# Mutating a nanobody against a carboxypeptidase regulatory-like domain-containing protein

The target was a carboxypeptidase regulatory-like domain-containing protein from Bacteroidota.

Target sequence, possibly a single domain of the protein: MLRLNKSLKLVIVTVLILNGASCTKPAGPGGRATVKGKVYAYDFDNTQRYIVSKGYSSAENVYICYGNNSVVGNDVKTSTDGSFEFRYLNKGHYKVFVNSVDTAIKVKGNNTKIPVIKEFDITATSQTIDLGDITINK

Starting nanobody, numbered sequentially rather than by an antibody scheme: QVQLQESGGGLVQPGGSLRLSCAASGFTSSITLLRWYRQAPGEEREFVAFILRRSTLTNYADSVKGRFTISRDNGKNTLYLQMNSLKPEDTAVYFCVATDSDNKDSWGQGTQVTVSS

All structures and binding effects described here were computed, and none should be taken as an experimental measurement.

## Step 1: N59E/S101R

The N59E/S101R variant, set against the starting design, was predicted to be a far weaker binder. The binder's N59, in CDR2, had made no consistent contact, and S101, in CDR3, had only grazed the target's K118. With both replaced, the nanobody could not be placed reliably on the target. An arginine beside a lysine may have brought crowding or charge repulsion, but this step could not separate the two mutations. Neither was kept.

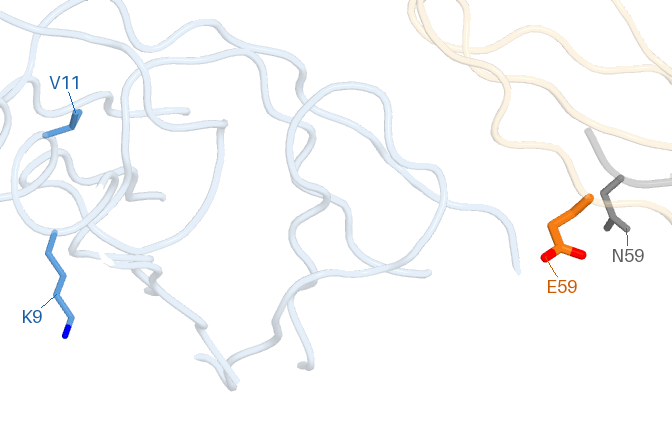
The N59E site, with the old side chain in gray, the new one in orange and target residues K9 and V11 in blue. In every panel, a dashed line is a polar contact in that particular model; only those that persist from model to model count as bonds in the text.

## Step 2: S101G

Owing to S101G, the modelled complex strengthened. Where serine had merely brushed the target's K118, glycine made a backbone hydrogen bond to it. Glycine has no side chain and can adopt backbone angles that are costly for other residues, so it probably let CDR3 settle into a better hydrogen-bonding geometry. This variant became the running best.

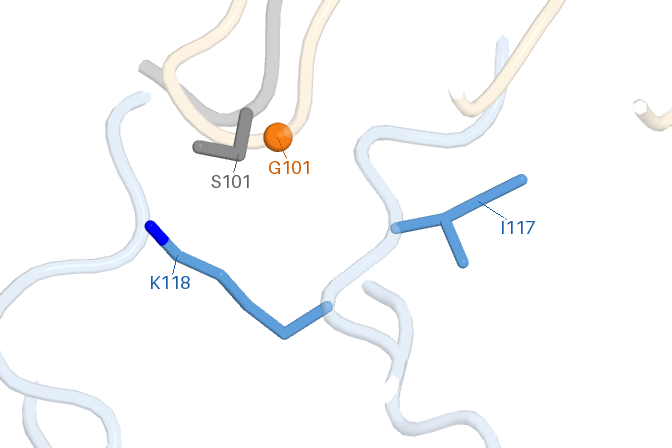
S101G in the binder, with target residues I117 and K118.

## Step 3: T32A

The binder was given T32A in CDR1, and the predicted outcome was a steep decline in binding. T32 had rested against I117 on a target strand, whereas the alanine variant had no well-defined binding mode. Alanine lacks both the hydroxyl and the branching methyl of threonine, and either loss could have mattered. The mutation was dropped.

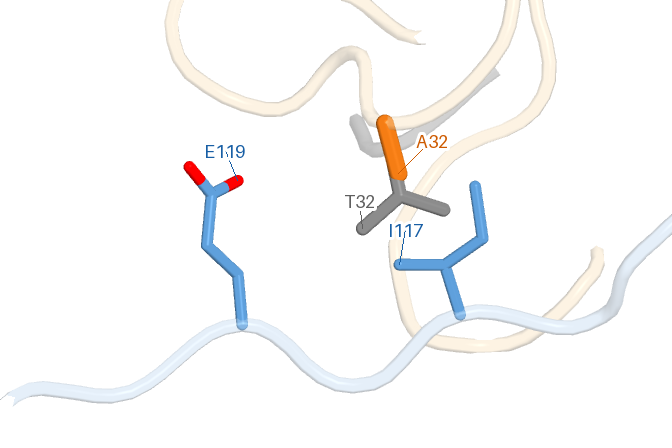
T32A, shown with the target's I117 and E119.

## Step 4: R35V

Under R35V, interaction with the target was computed to be strongly disfavoured. The binder's R35, in CDR1, had formed a salt bridge with the target's D102 while lying against its I114. With valine, no dependable complex emerged. A short, uncharged side chain cannot pair with an aspartate, so the loss of arginine's charge and reach was the likely cause. R35 stayed.

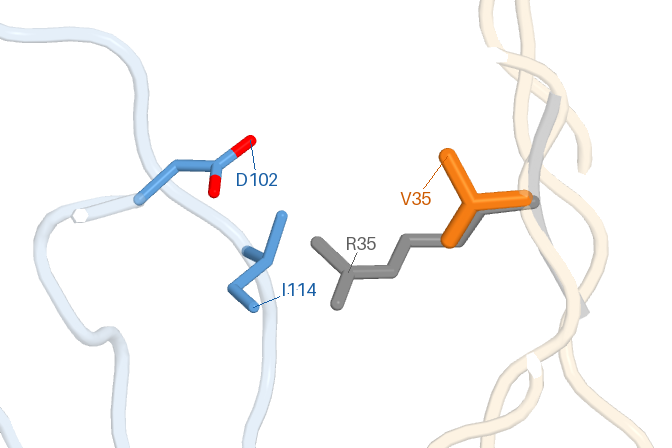
The R35V variant laid onto the earlier design's pose, with target residues D102 and I114.

## Step 5: G101Y

For G101Y, the model expected binding to fall sharply. The binder's G101 had provided the backbone hydrogen bond to the target's K118, and the tyrosine variant could not be positioned with any certainty. A large ring presumably either found no room or denied the loop the shape that glycine allowed. Glycine was retained.

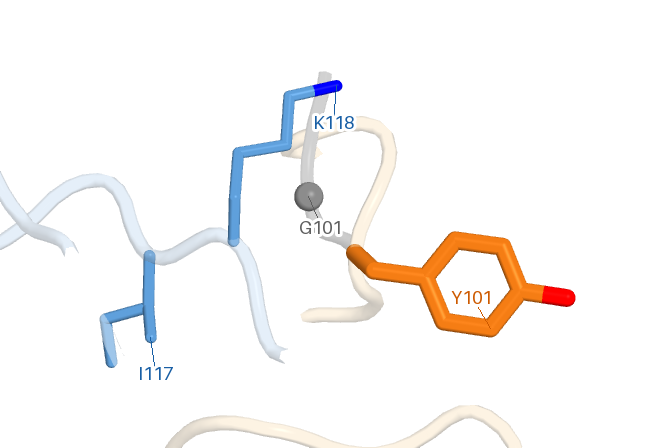
G101Y, with I117 and K118 of the target.

## Step 6: T32S

When T32S was introduced into the running best, predicted binding was weakened. Threonine had packed against the target's I117, but serine scarcely reached it. Serine keeps the hydroxyl and gives up the methyl, which suggested that the methyl supplied much of that packing. The penalty was milder than with alanine, hinting that the hydroxyl had a value of its own. T32S was not carried forward.

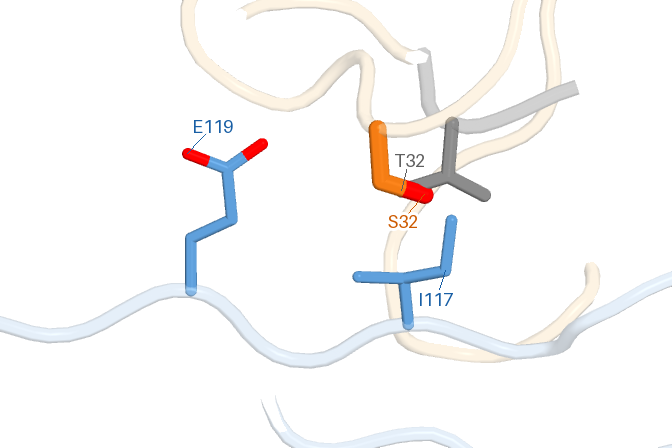
T32S, alongside target residues I117 and E119.

## Step 7: N103K

Compared with the running best, the N103K variant was predicted to be a much weaker binder. In CDR3, N103 had lain against the target's V116 and hydrogen-bonded to the backbone of its T135. Lysine left the nanobody's placement unresolved. A compact, neutral amide can reach a backbone group while sitting beside a hydrophobic residue, and a long, charged side chain probably suited that setting poorly. The mutation was discarded.

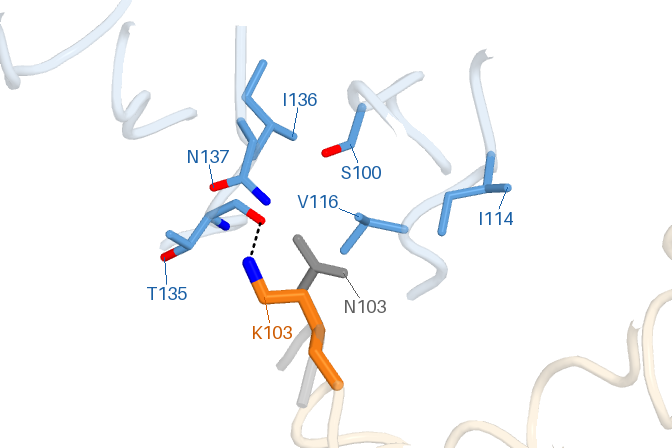
N103K, with target residues including I114, V116 and T135.

## Step 8: N103Q

With N103Q, the computed complex weakened greatly. Glutamine still packed against the target's V116, but the hydrogen bond to the backbone of the target's T135 was gone. The two side chains carry the same amide and differ by only a methylene, so the extra length most likely put the amide out of register with its partner. Packing alone did not appear to be enough, and asparagine stayed.

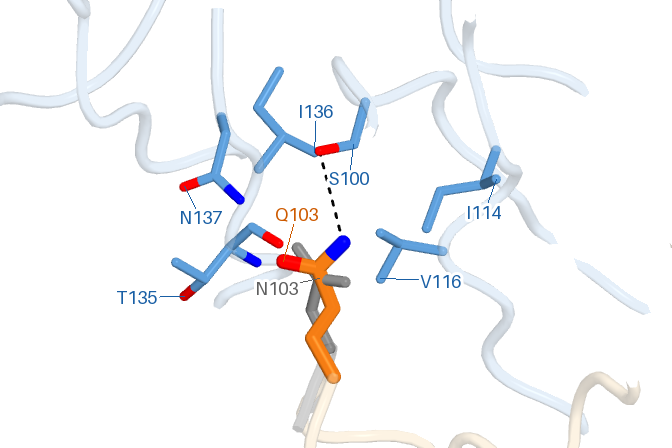
N103Q, with the target's V116, T135 and N137 among the residues drawn.

## Step 9: G101R

The mutation G101R brought a large decline in predicted binding. In place of a complex with glycine's backbone bonded to the target's K118, there was no trustworthy arrangement of the two chains. Repulsion from that lysine may have contributed, but neutral tyrosine had also fared badly and even serine had trailed glycine. Limited room or a need for backbone freedom explained the series more simply, and G101 remained.

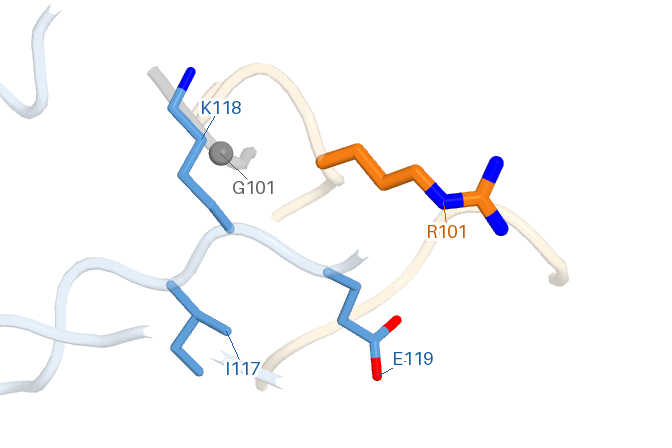
G101R, shown with target residues I117, K118 and E119.

## Step 10: L57R

Under L57R, in CDR2, interaction with the target was predicted to be favoured. Leucine and arginine alike made only glancing contact with S70 in a target loop, and elsewhere the binder's L52 stopped packing against the target's K95. The contacts therefore did not explain the gain. L57R joined S101G in the running best.

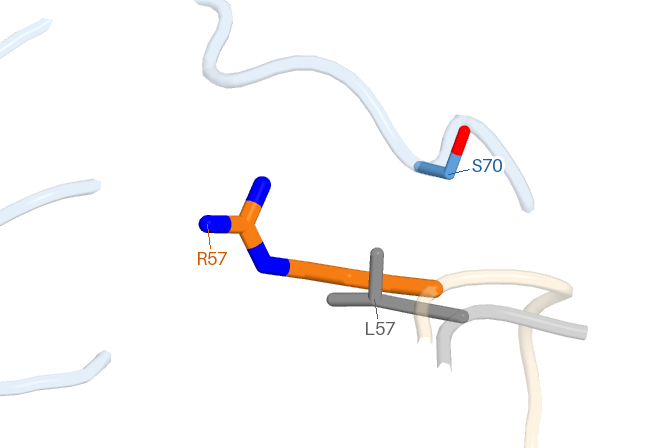
L57R in the binder, with the target's S70.

## Step 11: T32K

For T32K, binding was expected to fall a long way. Threonine's fit against the target's I117 gave way to a complex that could not be modelled with confidence. Lysine is long, flexible and charged, and it probably could not reproduce the fit of a short, branched side chain bearing a hydroxyl. The running best was unchanged.

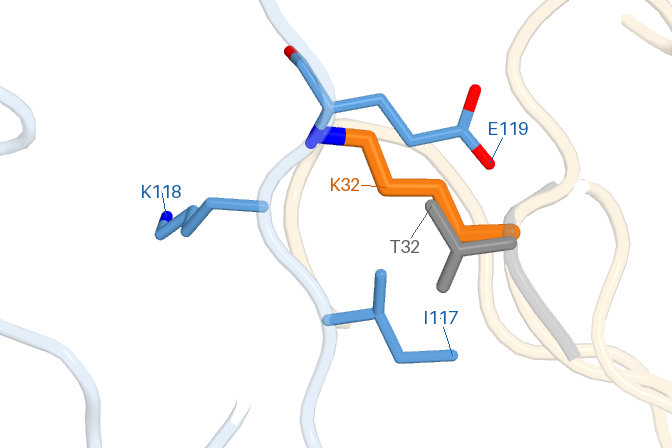
The T32K variant superposed on the earlier design's pose, with target residues I117, K118 and E119.

## Step 12: R54Y/N103V

When R54Y/N103V was introduced into the running best, modelled binding was severely weakened. The binder's R54, in CDR2, had made a backbone hydrogen bond to the target's K95 and had both packed and formed a salt bridge with its E119. The binder's N103 had engaged the target's V116 and T135. The double mutant found no convincing position.

Tyrosine cannot supply the charge for that salt bridge, and valine has no side-chain amide to offer the target's backbone. Either loss might have been enough, so the decline could not be assigned to one mutation. Both were dropped.

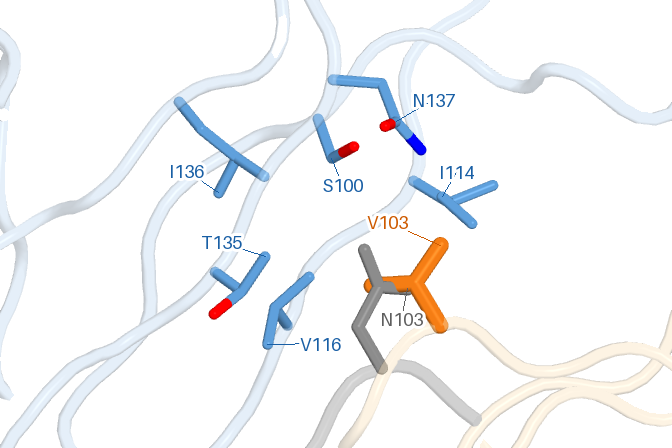
The N103V site, with target residues including V116, T135 and I136.

## Step 13: N103W

The N103W variant, set against the running best, was computed to be a far poorer binder. Asparagine had fitted against the target's V116 and the backbone of its T135, whereas tryptophan yielded no reliable binding geometry. The indole offered more hydrophobic surface, but it was probably too bulky and could not put a polar group where the short amide had been. N103 was kept.

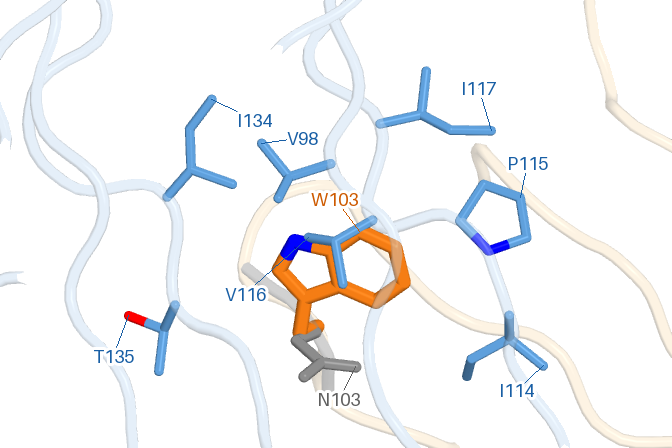
The N103W variant laid onto the earlier design's pose, with target residues including P115, V116, I134 and T135.

## Step 14: L52F/S55L

Owing to L52F/S55L, both in CDR2, the predicted complex strengthened greatly. The binder's L52 had packed against the target's I117, and phenylalanine kept that contact while extending over F97 and P115. The binder's S55 had only skimmed the target's S70 and K95, whereas leucine nestled against both, as well as C65 and N68. Next door, the binder's T56 gained a backbone hydrogen bond to the target's S70.

The larger nonpolar side chains seemed to cover surface that had been left underused. An aromatic ring suits a patch of phenylalanine, proline and isoleucine, and leucine can lie along a cysteine and the aliphatic stem of a lysine. Neither mutation was tested alone, so the credit belonged to the pair, and both entered the running best.

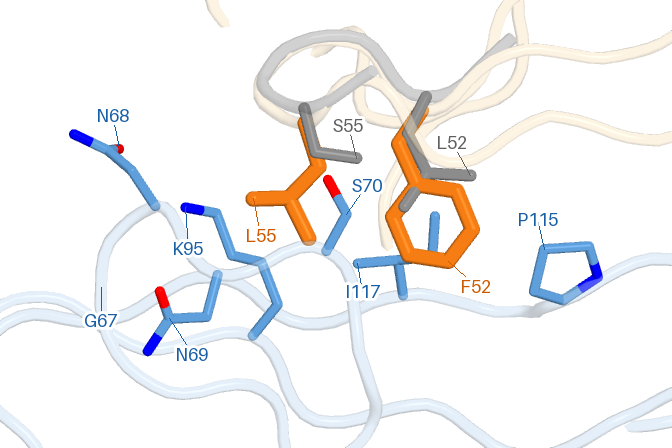
L52F/S55L, with target residues including N68, S70, K95, P115 and I117.

## Step 15: D102E

The mutation D102E was made in the binder's CDR3, and predicted binding was essentially unchanged. Aspartate had formed a salt bridge with the target's K118, and glutamate did the same. A flexible lysine partner could presumably accommodate the extra methylene, unlike the backbone partner of neighbouring binder position 103. With no clear gain, the running best kept aspartate.

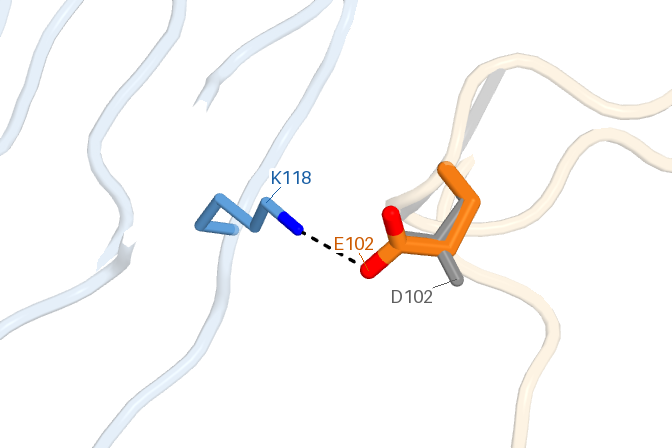
The binder's D102E mutation, with the target's K118.

## Step 16: D102S/N103P

Under the binder mutations D102S/N103P, the interaction was predicted to be heavily disfavoured. The nanobody shifted on the target. At position 102, the salt bridge to the target's K118 gave way to a faint contact with its Y42. At position 103, contacts with the target's V116 and T135 were replaced by a backbone hydrogen bond to its Y40.

The binder's G101 also lost its hydrogen bond to the target's K118, and its R54 no longer packed against the target's E119. Removing the charge and amide while adding a rigid proline may have upset the register of CDR3, though the separate effects were unresolved. The pair was discarded.

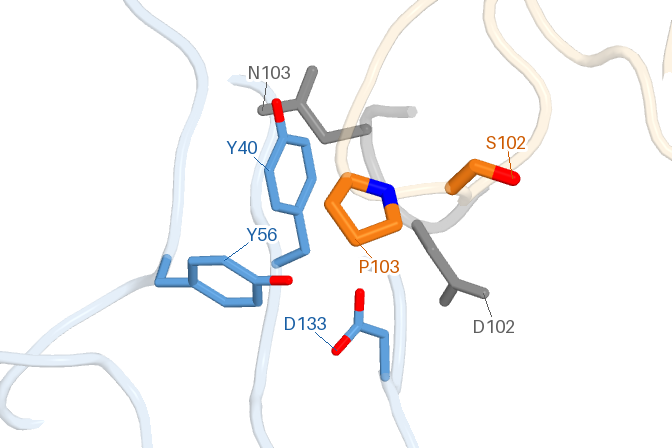
D102S/N103P, with the old binder laid onto the new pose and target residues Y40, Y56 and D133 drawn.

## Step 17: T32V

For T32V, the model expected binding to fall steeply. Valine packed against the target's I117 and E119, as threonine did in the running best, and the losses lay elsewhere. The binder's R54 lost its packing on the target's E119, the binder's D102 its salt bridge to K118, and the binder's N103 its hydrogen bond to the T135 backbone.

Valine has nearly the shape of threonine, with a methyl replacing the hydroxyl. That hydroxyl may therefore have helped organise the surrounding loops, although no target contact showed how. T32 was retained.

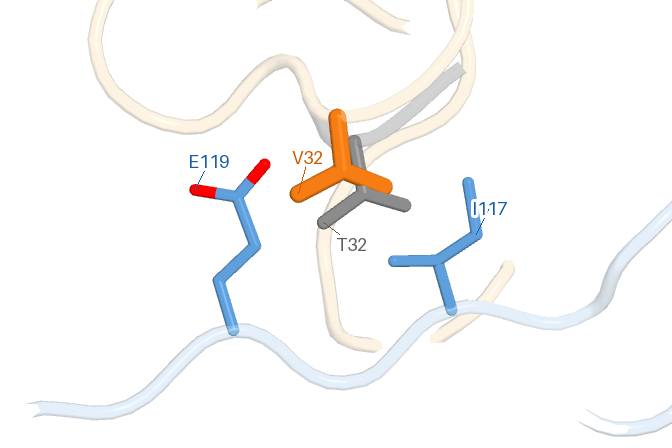
T32V, with target residues I117 and E119.

## The best design and what the target wants

The best design overall came from step 14 and carried L52F/S55L/L57R/S101G. It was predicted to bind far better than the starting nanobody, with a confidently modelled interface.

Final sequence: QVQLQESGGGLVQPGGSLRLSCAASGFTSSITLLRWYRQAPGEEREFVAFIFRRLTRTNYADSVKGRFTISRDNGKNTLYLQMNSLKPEDTAVYFCVATDGDNKDSWGQGTQVTVSS

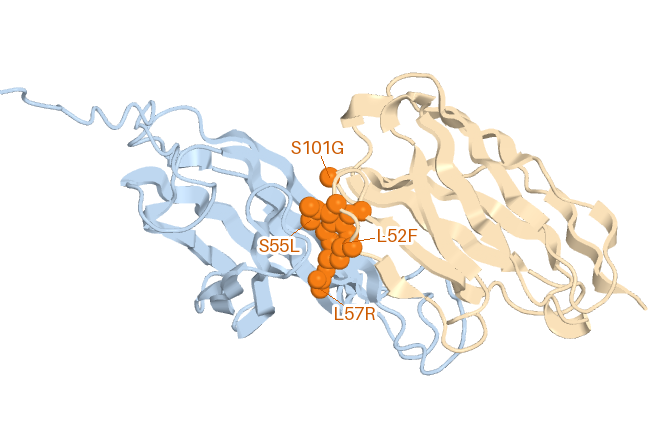
The whole final complex, with the target in pale blue, the binder in pale orange and the side chains that differ from the start as orange spheres.

The predictions favoured nonpolar coverage of the target strand from I114 to I117, supplied by binder residues including L33, F50 and F52. The largest gain came from pairing phenylalanine at binder position 52 with leucine at 55, which extended packing to the target's F97, C65 and the loop around S70. The binder's T56 and R57 both hydrogen-bonded to that serine in the final model, although R57 had not done so when first introduced. The framework took part too, with Y37, E44, R45, F47 and W107 meeting the target between D102 and T112, but those positions were never varied.

Around this packing, the predictions favoured complementary charges: arginine at binder position 35 for the target's D102, and either aspartate or glutamate at binder position 102 for the target's K118. The binder's R54 likewise paired with the target's E119, though its contribution was never isolated.

The tightest predicted preferences were for small binder residues: threonine at 32, apparently for both its methyl and its hydroxyl, glycine at 101 for a backbone approach to the target's K118, and asparagine at 103 for an amide of suitable length to meet the target's T135 backbone. The predictions argued against bulk at 101 or 103, against losing the long, basic side chain at 35, and against assuming that conservative mutations such as T32S, T32V or N103Q would be harmless.